Scientist: The target is a DUF3892 domain-containing protein from Flavobacterium: MTTHYYITGVWKDNQGRITDVMLHTVNNNGTFQTRGKKNNKKDVIKLIKNGKVIKTLVWDYPGWNLGAVVTYETINNEEYLRSVKDASTKNNLDNSLQMECFLD

The starting antibody Fv, numbered sequentially along each chain, is: VH: QVQLVQSGAEVKKPGASVKVSCKASGYTFTIFAYHWVRQAPGQGLEWMGYILPLRNQTKYAQNFQDRVTMTRDTSISTAYMELSRLRSDDTAVYYCAREELLVLGPIGMDYWGQGTTVTVSS VL: DIVMSQSPSSLSASVGDRVTITCKSSQSLYDNLFGVNKLAWYQQKPGKSPKLLIYWASTRESGVPDRFSGSGSGTDFTLTISSLQPEDFATYYCQQSKGPITFGQGTKLEIK

Predicted structure:
């Protein structure tokens, strides 16, 4: 399965909800943009709905480790980003993608 | 213009501590890791550790684990390295250097501060 | 820790020469996730900060002249300067990032 994007971190509002992610594009030949771009949650979910494969990367010095496949879930007409790992172990109230948060 | 500007030279006595600052400008501070690397006179490069401001996460080289503290102040885009219980063999030039996290995989330290000379003498 | 061994320790050469510096690691530097070797090369002139030349063993950093090239994989790596220029007389270091960072001991390149 070809990965189209990686997420390396998230932004959250003062209520702890993800608003944006740092998204890195991977092109068709397996090379990818090395620098990420901030993308709002709705645009990221749109990519997933359009069949794009998105995975997380977790920084564990001195390198990146592969995280989880990113998906979304709809609860009470609101859409949430989540990882496949998080979905299998938690009830619907904790469907947030678990990633390092940017502090600013 | 990307800049990393370090604090000025220090002369210290054995047993004292030194804190070197590294101020970033011209880019987003928090999307890089900041490494500290020292070089004793006539010697090679020695990695001391890093801080990741995004997570306030540090990792120290084993030789420095019990004497070094790396911190940062994101509001002024500044990283700090403090080395305690100084010895004469801590005399060196201390560099800060950035490594971009969002370039996937370690790409090396693409920008270095000018260096801070620390002299430890009785 | 991964030990990095450079050779030679020093080298005398003339402008226009082709120069080769080698670096060997005690463990493979290959990263399966990204398909790269976690090896960088730096140039340092006296009194100056190091300057990144090559990362991922063979990728040239922006602004680095194309006379500099890196090659190798696994544990054996080479920096080549195809036609030495006066500004290339410096000390060169390899550095690994597969584990906690370590540098080679350096190779001093002097004018003959």
């Amino acid at each position: 399965m070809t990965t189209h994007y990686y997420i390396t971190g998230v932004w959250k509002d003062n209520q702890g909800r993800i608003t944006d992610v740092m998204l890195h594009t991977v092109n068709n030949n397996g090379t990818f943009q090395t620098r990420g771009k901030k993308n709002n949650k709705k645009d990221v979910i749109k990519l997933i709905k359009n069949g794009k494969v998105i995975k997380t990367l977790v920084w564990d010095y001195p390198g990146w480790n592969l995280g989880a496949v990113v998906t979304y879930e709809t609860i009470n007409n609101e859409e949430y980003l989540r990882s496949v790992k998080d979905a299998s172990t938690k009830n619907n109230l904790d469907n947030s993608l678990q990633m390092e948060c940017f502090l600013d | 213009q990307v800049q990393l500007v370090q604090s000025g030279a220090e002369v210290k006595k054995p047993g004292a501590s030194v804190k070197v600052s590294c101020k970033a400008s011209g880019y987003t501070f928090t999307i890089f890791a900041y490494h500290w690397v020292r070089q004793a006179p006539g010697q090679g490069l020695e990695w001391m550790g890093y801080i990741l401001p995004l997570r306030n996460q540090t990792k120290y080289a084993q030789n420095f684990q019990d004497r070094v503290t790396m911190t940062r102040d994101t509001s002024i885009s500044t990283a700090y390295m403090e080395l305690s219980r100084l010895r004469s063999d801590d005399t060196a030039v201390y560099y800060c250097a950035r490594e971009e996290l969002l370039v996937l995989g370690p790409i090396g330290m693409d920008y270095w501060g000018q260096g801070t000379t620390v002299t430890v003498s009785s | 820790d991964i030990v990095m061994s450079q050779s030679p320790s020093s080298l005398s050469a003339s402008v226009g020469d082709r120069v080769t510096i080698t670096c060997k690691s005690s463990q493979s530097l290959y990263d399966n996730l990204f398909g790269v070797n976690k090896l960088a090369w730096y140039q340092q002139k006296p009194g100056k900060s190091p300057k990144l030349l090559i990362y991922w063993a063979s990728t040239r950093e922006s602004g680095v002249p194309d006379r500099f090239s890196g090659s190798g994989s696994g544990t054996d790596f080479t920096l080549t300067i195809s036609s030495l220029q006066p500004e290339d007389f410096a000390t060169y270091y390899c550095q690994q990032s597969k584990g906690p960072i370590t540098f080679g001991q350096g190779t001093k390149l002097e004018i003959k």

Colleague: All structures and binding effects here are predicted from modelled interfaces, not measured.

Scientist: Heavy-chain L52 rests against target W59. True or false: L52I makes the antibody a weaker binder.

Colleague: True, predicted binding weakens, so we keep leucine. The isoleucine cannot be placed reliably, leaving the cause unclear.

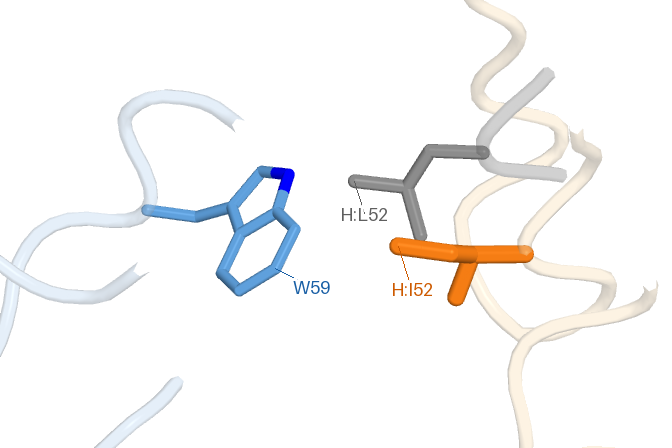
Heavy-chain L52I near target W59, with the old side chain gray, the new one orange and target residues blue. The close-ups each come from a single predicted structure, whose polar contacts are dashed; the text counts only contacts that most of the models share.

Scientist: Heavy-chain G105, in CDR-H3, grazes target W64. What's the verdict on G105P?

Colleague: Favourable: predicted binding improves greatly, and this becomes the working design. Proline makes no stable contact itself, but heavy-chain L104 gains a backbone hydrogen bond with target T34, and heavy-chain P106 meets target W64. Proline probably stiffens the loop in a useful shape, outweighing lost contacts with target W59 and E100.

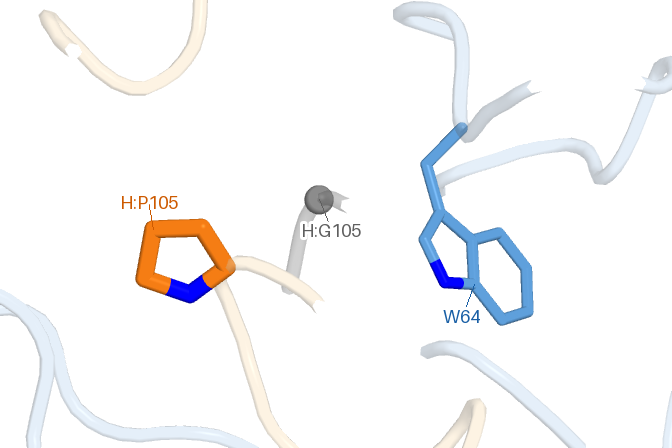
Heavy-chain G105P near target W64.

Scientist: Heavy-chain H35 touches target Y61. Would H35W bind less well than the working design?

Colleague: No, about as well in the prediction, so histidine stays. Tryptophan touches the same tyrosine, and its larger ring finds no new partner.

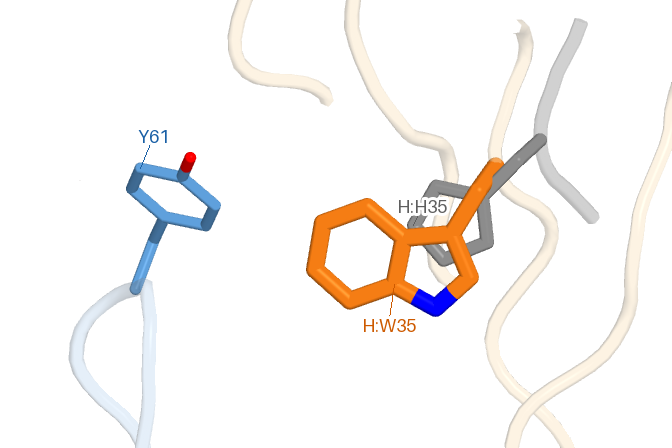
Heavy-chain H35W near target Y61.

Scientist: Heavy-chain L102 contacts target M22 and shares a backbone hydrogen bond with target G36. True or false: L102F would favour binding.

Colleague: True, predicted binding improves, and the mutation joins the working design. Phenylalanine keeps both interactions and also reaches target T8, W64 and F102. Its broad ring probably fills this largely hydrophobic pocket more completely.

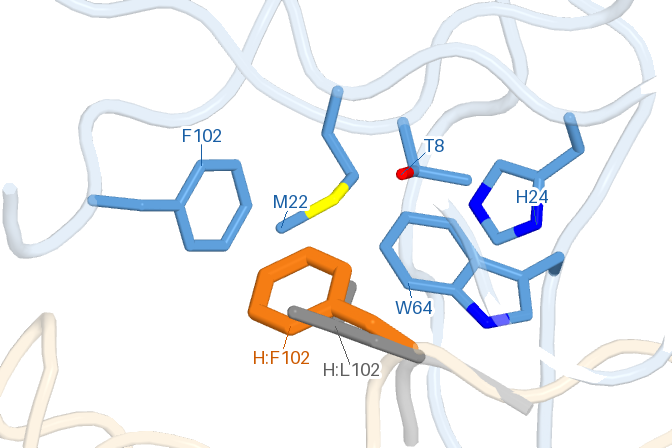
Heavy-chain L102F among target T8, M22, H24, W64 and F102.

Scientist: In this working design, heavy-chain L52 touches target W59 again. Is L52I now affinity-enhancing, affinity-reducing or neutral?

Colleague: Neutral, by prediction, and leucine stays. This time isoleucine holds the contact with target W59. The earlier penalty for the same mutation suggests that its effect depends on the surrounding loops.

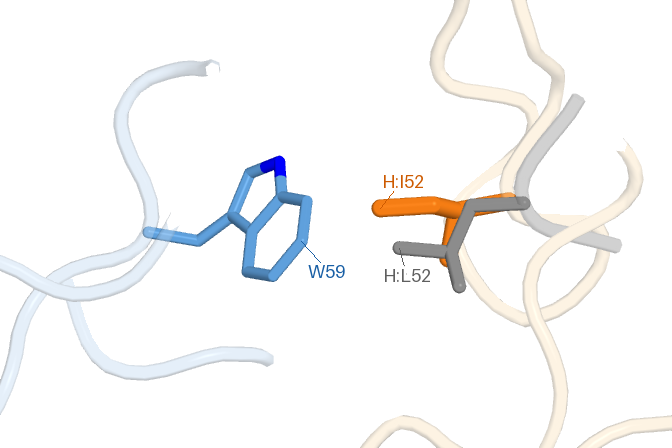
Heavy-chain L52I beside target W59.

Scientist: The next trial combines heavy-chain I31R and R55I with light-chain I101L. I31 has no stable contact, R55 grazes target W59 and C101, and I101 touches target Y61, with a backbone hydrogen bond to it. True or false: the combination weakens binding.

Colleague: False, predicted binding strengthens, and all three enter the working design. Heavy-chain R31 lies against target M99 and heavy-chain I55 against target L97, while light-chain L101 only brushes target Y61. Heavy-chain Q57 also gains a hydrogen bond to target W59. Better coverage of the hydrophobic patch at target L97 and M99 may explain the gain, but no single mutation can take the credit.

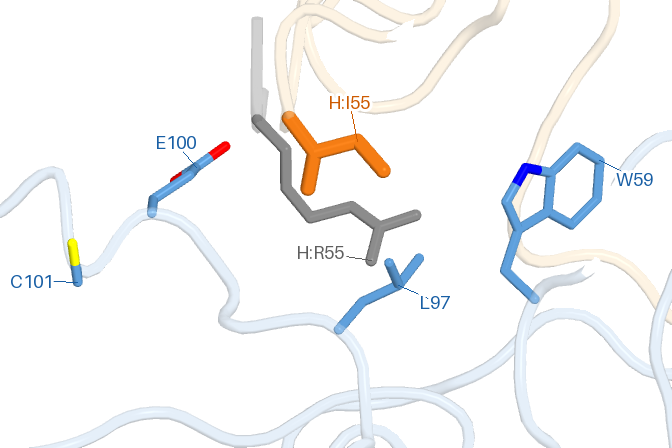
Heavy-chain R55I among target W59, L97, E100 and C101.

Scientist: Heavy-chain Q57 has that hydrogen bond, light-chain F34 nestles against target F32, L57 and W64, and light-chain K98 skims target P62. What's the verdict on Q57V, F34D and K98E together?

Colleague: Unfavourable, with far weaker predicted binding, so none is kept. Valine loses the hydrogen bond, aspartate only grazes target F32, and glutamate still skims target P62. Replacing an aromatic ring with a charge beside a hydrophobic cluster is probably costly, though this trial doesn't isolate it.

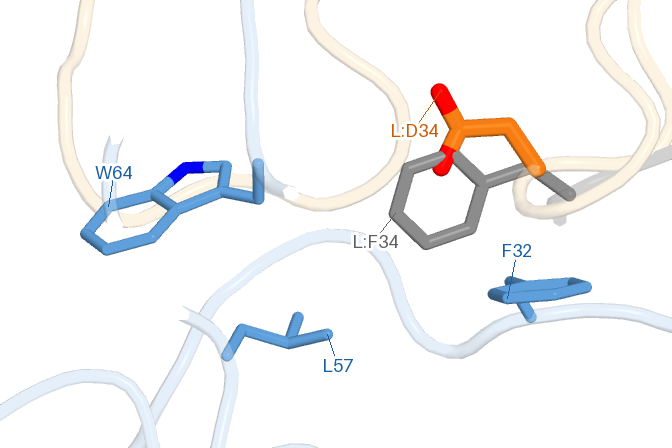
Light-chain F34D near target F32, L57 and W64.

Scientist: Heavy-chain I55 leans on target L97. Would I55V bind less well?

Colleague: No, it is expected to bind about as well, and isoleucine stays. Valine still reaches target L97, so a smaller branched side chain seems sufficient.

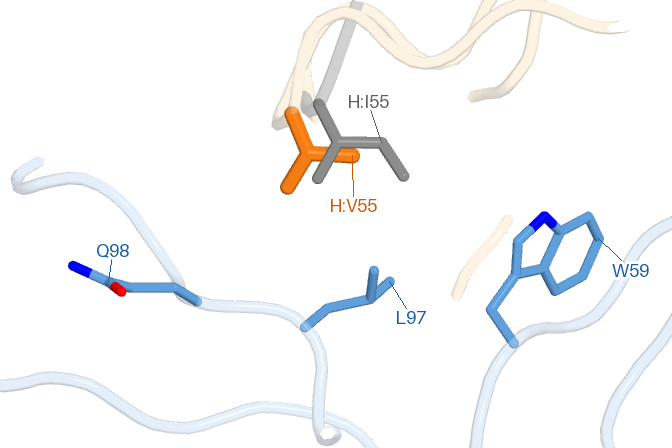
Heavy-chain I55V near target W59, L97 and Q98.

Scientist: Heavy-chain L101 sits among target W59, W64 and L97. True or false: relative to the working design, L101W would favour binding.

Colleague: False; it is predicted to disfavour binding and is dropped. Tryptophan keeps those partners, but heavy-chain L54 loses target L97, and light-chain Y55 and W56 lose target Q33. The added bulk may nudge other loops out of position.

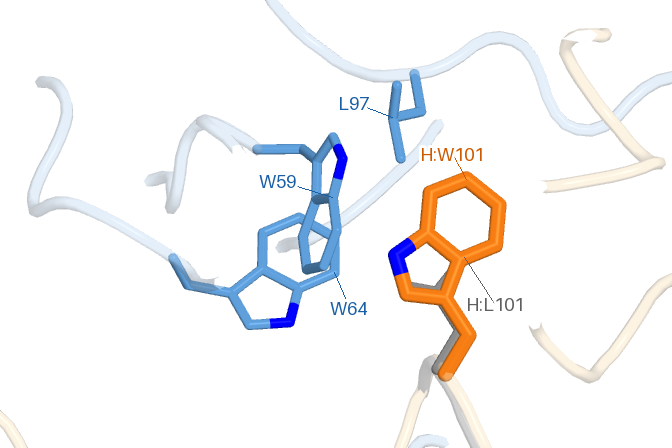
Heavy-chain L101W among target W59, W64 and L97.

Scientist: Heavy-chain L54 contacts target L97 and M99, heavy-chain V103 contacts target R35, and light-chain L33 contacts target L66. How would you classify L54M, V103Y and L33Y together?

Colleague: Affinity-reducing in the prediction, so we leave them out. Methionine trades target M99 for target F102, heavy-chain Y103 adds target T34, and light-chain Y33 stays on target L66. Heavy-chain L104 loses target Y6. These shifts don't reveal which mutation is responsible.

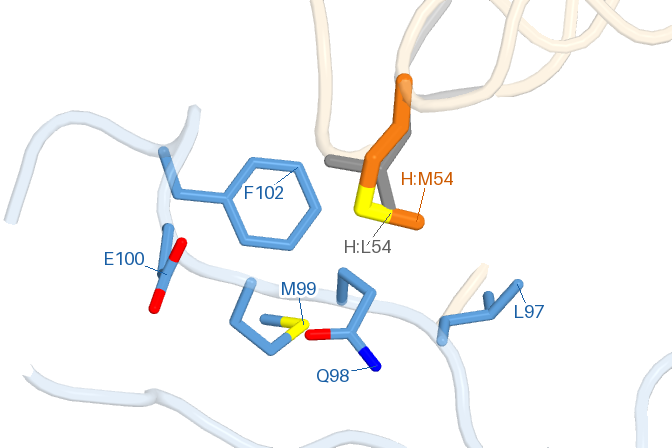
Heavy-chain L54M near target L97, Q98, M99, E100 and F102.

Scientist: Heavy-chain I55 touches target L97, heavy-chain Q57 hydrogen-bonds to target W59, and light-chain G99 brushes target P62. True or false: combining I55L, Q57P and G99Y makes a weaker binder.

Colleague: True, computed binding weakens, and the working design stands. Neither new heavy-chain residue holds a stable contact, and the tyrosine merely skims target Y61 and P62. Proline cannot replace glutamine's hydrogen bond, and the two heavy-chain mutations may reshape CDR-H2.

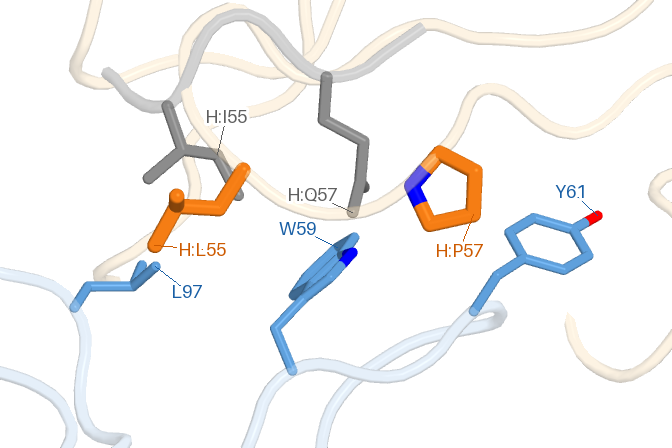
Heavy-chain I55L and Q57P near target W59, Y61 and L97.

Scientist: Heavy-chain R31 and V103 rest on target M99 and R35, respectively, while light-chain N32 has no regular partner. What's the verdict on R31D, V103I and N32S together?

Colleague: Neutral. Predicted binding is about unchanged, and none is adopted. Aspartate only grazes target M99, isoleucine keeps target R35, and serine remains unengaged. This suggests that arginine is not essential at heavy-chain position 31.

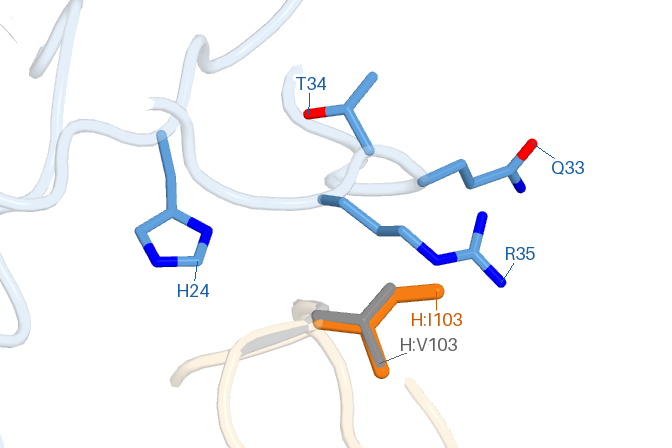
Heavy-chain V103I near target H24, Q33, T34 and R35.

Scientist: Now take heavy-chain V103Y with light-chain W56N and G99I. V103 touches target R35, W56 lies against target Q33, and G99 skims target P62. Would this variant bind less well?

Colleague: No, about as well by prediction, so nothing changes. Tyrosine spreads across target Q33, T34 and R35 and hydrogen-bonds to the Q33 backbone. Asparagine loses the tryptophan's contact, and isoleucine still only skims target P62. Gains and losses may cancel.

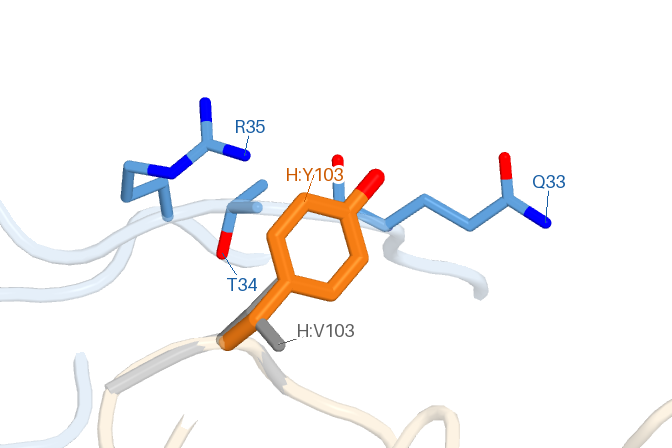
Heavy-chain V103Y beside target Q33, T34 and R35.

Scientist: Heavy-chain L52 touches target W59, heavy-chain E100 forms a salt bridge with target R35, and heavy-chain L101 contacts target W59, W64 and L97. True or false: L52Y, E100D and L101W together would favour binding.

Colleague: False; predicted binding falls sharply, and all are discarded. Aspartate keeps the salt bridge, but tyrosine has no stable contact and tryptophan retains only target W59. Heavy-chain L54 and I55 also lose target L97. Crowding is plausible, since L101W is unfavourable alone and tyrosine adds more bulk.

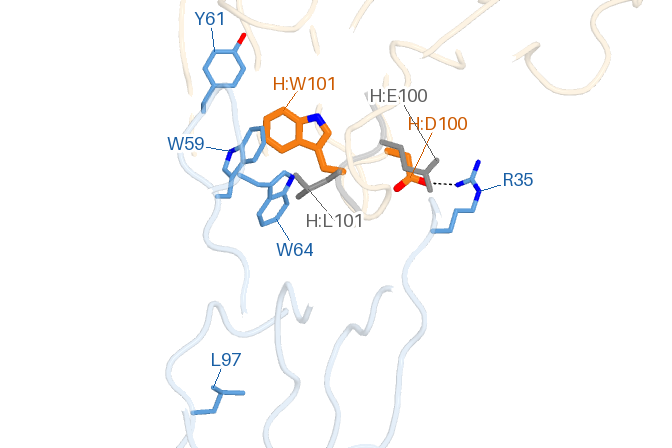
Heavy-chain L101W and E100D among target R35, W59, Y61, W64 and L97.

Scientist: Heavy-chain Y50 lies against target W59 and Y61, hydrogen-bonding to the former. Light-chain F34 contacts target F32, L57 and W64, and light-chain Y55 hydrogen-bonds to target Q33. Classify the variant with Y50K, F34W and Y55S.

Colleague: Strongly affinity-reducing, as modelled, and not kept. Lysine preserves the packing, but both tyrosines' hydrogen bonds disappear, and tryptophan touches only target L57. The larger ring may fit poorly, although the three effects can't be separated.

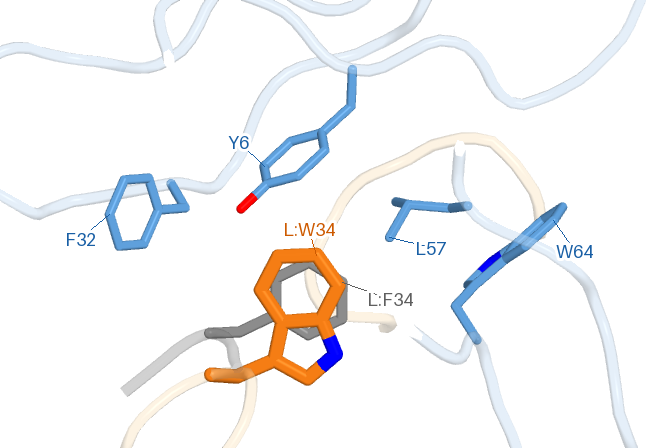
Light-chain F34W near target Y6, F32, L57 and W64.

Scientist: Heavy-chain T30 grazes target E100, heavy-chain L101 sits among target W59, W64 and L97, and light-chain L33 touches target L66. True or false: T30K, L101V and L33I together weaken binding.

Colleague: True, predicted binding is weaker, so we drop them. Lysine gains a salt bridge with target D104, and isoleucine adds target N65. Valine makes a backbone hydrogen bond to target W64 but packs only against target W59. It may be too short for this site, and the new contacts apparently don't compensate.

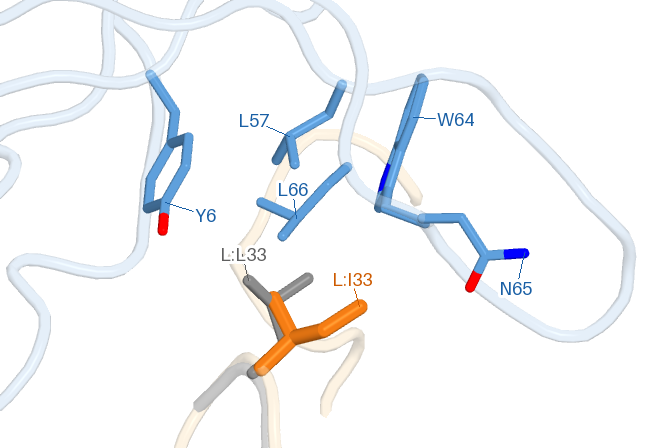
Light-chain L33I near target Y6, L57, W64, N65 and L66.

Scientist: Light-chain Y55, in the framework, hydrogen-bonds to target Q33. What's the verdict on Y55M?

Colleague: Neutral. Predicted binding barely shifts, and tyrosine stays. Methionine makes no lasting contact, while light-chain L33 picks up target L57 and N65. The hydrogen bond seems either minor or replaceable by that packing.

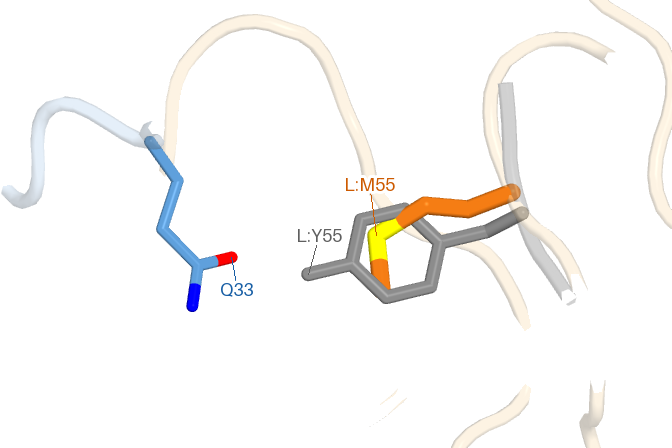
Light-chain Y55M near target Q33.

Scientist: Which design comes out best overall?

Colleague: The one with heavy-chain I31R, R55I, L102F and G105P, plus light-chain I101L. It is predicted to bind far better than the start, with a confidently modelled interface. Its sequence is: VH: QVQLVQSGAEVKKPGASVKVSCKASGYTFTRFAYHWVRQAPGQGLEWMGYILPLINQTKYAQNFQDRVTMTRDTSISTAYMELSRLRSDDTAVYYCAREELFVLPPIGMDYWGQGTTVTVSS VL: DIVMSQSPSSLSASVGDRVTITCKSSQSLYDNLFGVNKLAWYQQKPGKSPKLLIYWASTRESGVPDRFSGSGSGTDFTLTISSLQPEDFATYYCQQSKGPLTFGQGTKLEIK

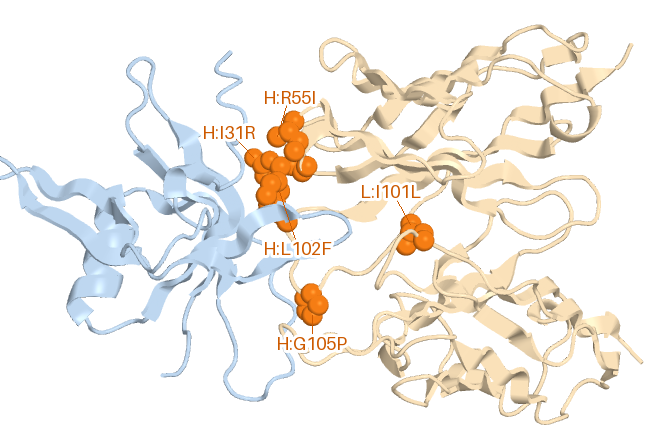
The whole final complex, with the target pale blue, the binder pale orange and side chains that differ from the start as orange spheres.

Scientist: What does this target want from a binder?

Colleague: The predictions favour well-fitted hydrophobic side chains around target W59 and W64, with CDR-H3 at the centre. The clearest evidence supports proline at heavy-chain 105, probably for loop shape, and phenylalanine at heavy-chain 102 for the pocket by target M22. Leucines at heavy-chain 101 and 104 add packing, while backbone hydrogen bonds to target T34 and G36 and a salt bridge from heavy-chain E100 to target R35 appear to secure the loop.

Around that core, they favour phenylalanine at light-chain 34, aliphatic residues at heavy-chain 54 and 55 against target L97, and heavy-chain Y50 and Q57 as hydrogen-bond partners for target W59, though that evidence comes mostly from combined mutations. Heavy-chain 31, 35 and 103 and light-chain 55 look more tolerant.

The predictions argue against tryptophan at heavy-chain 101 and, less directly, against valine there, aspartate or tryptophan at light-chain 34, and giving up the hydrogen bonds to target W59. Extra bulk seems to help only where the target has room for it.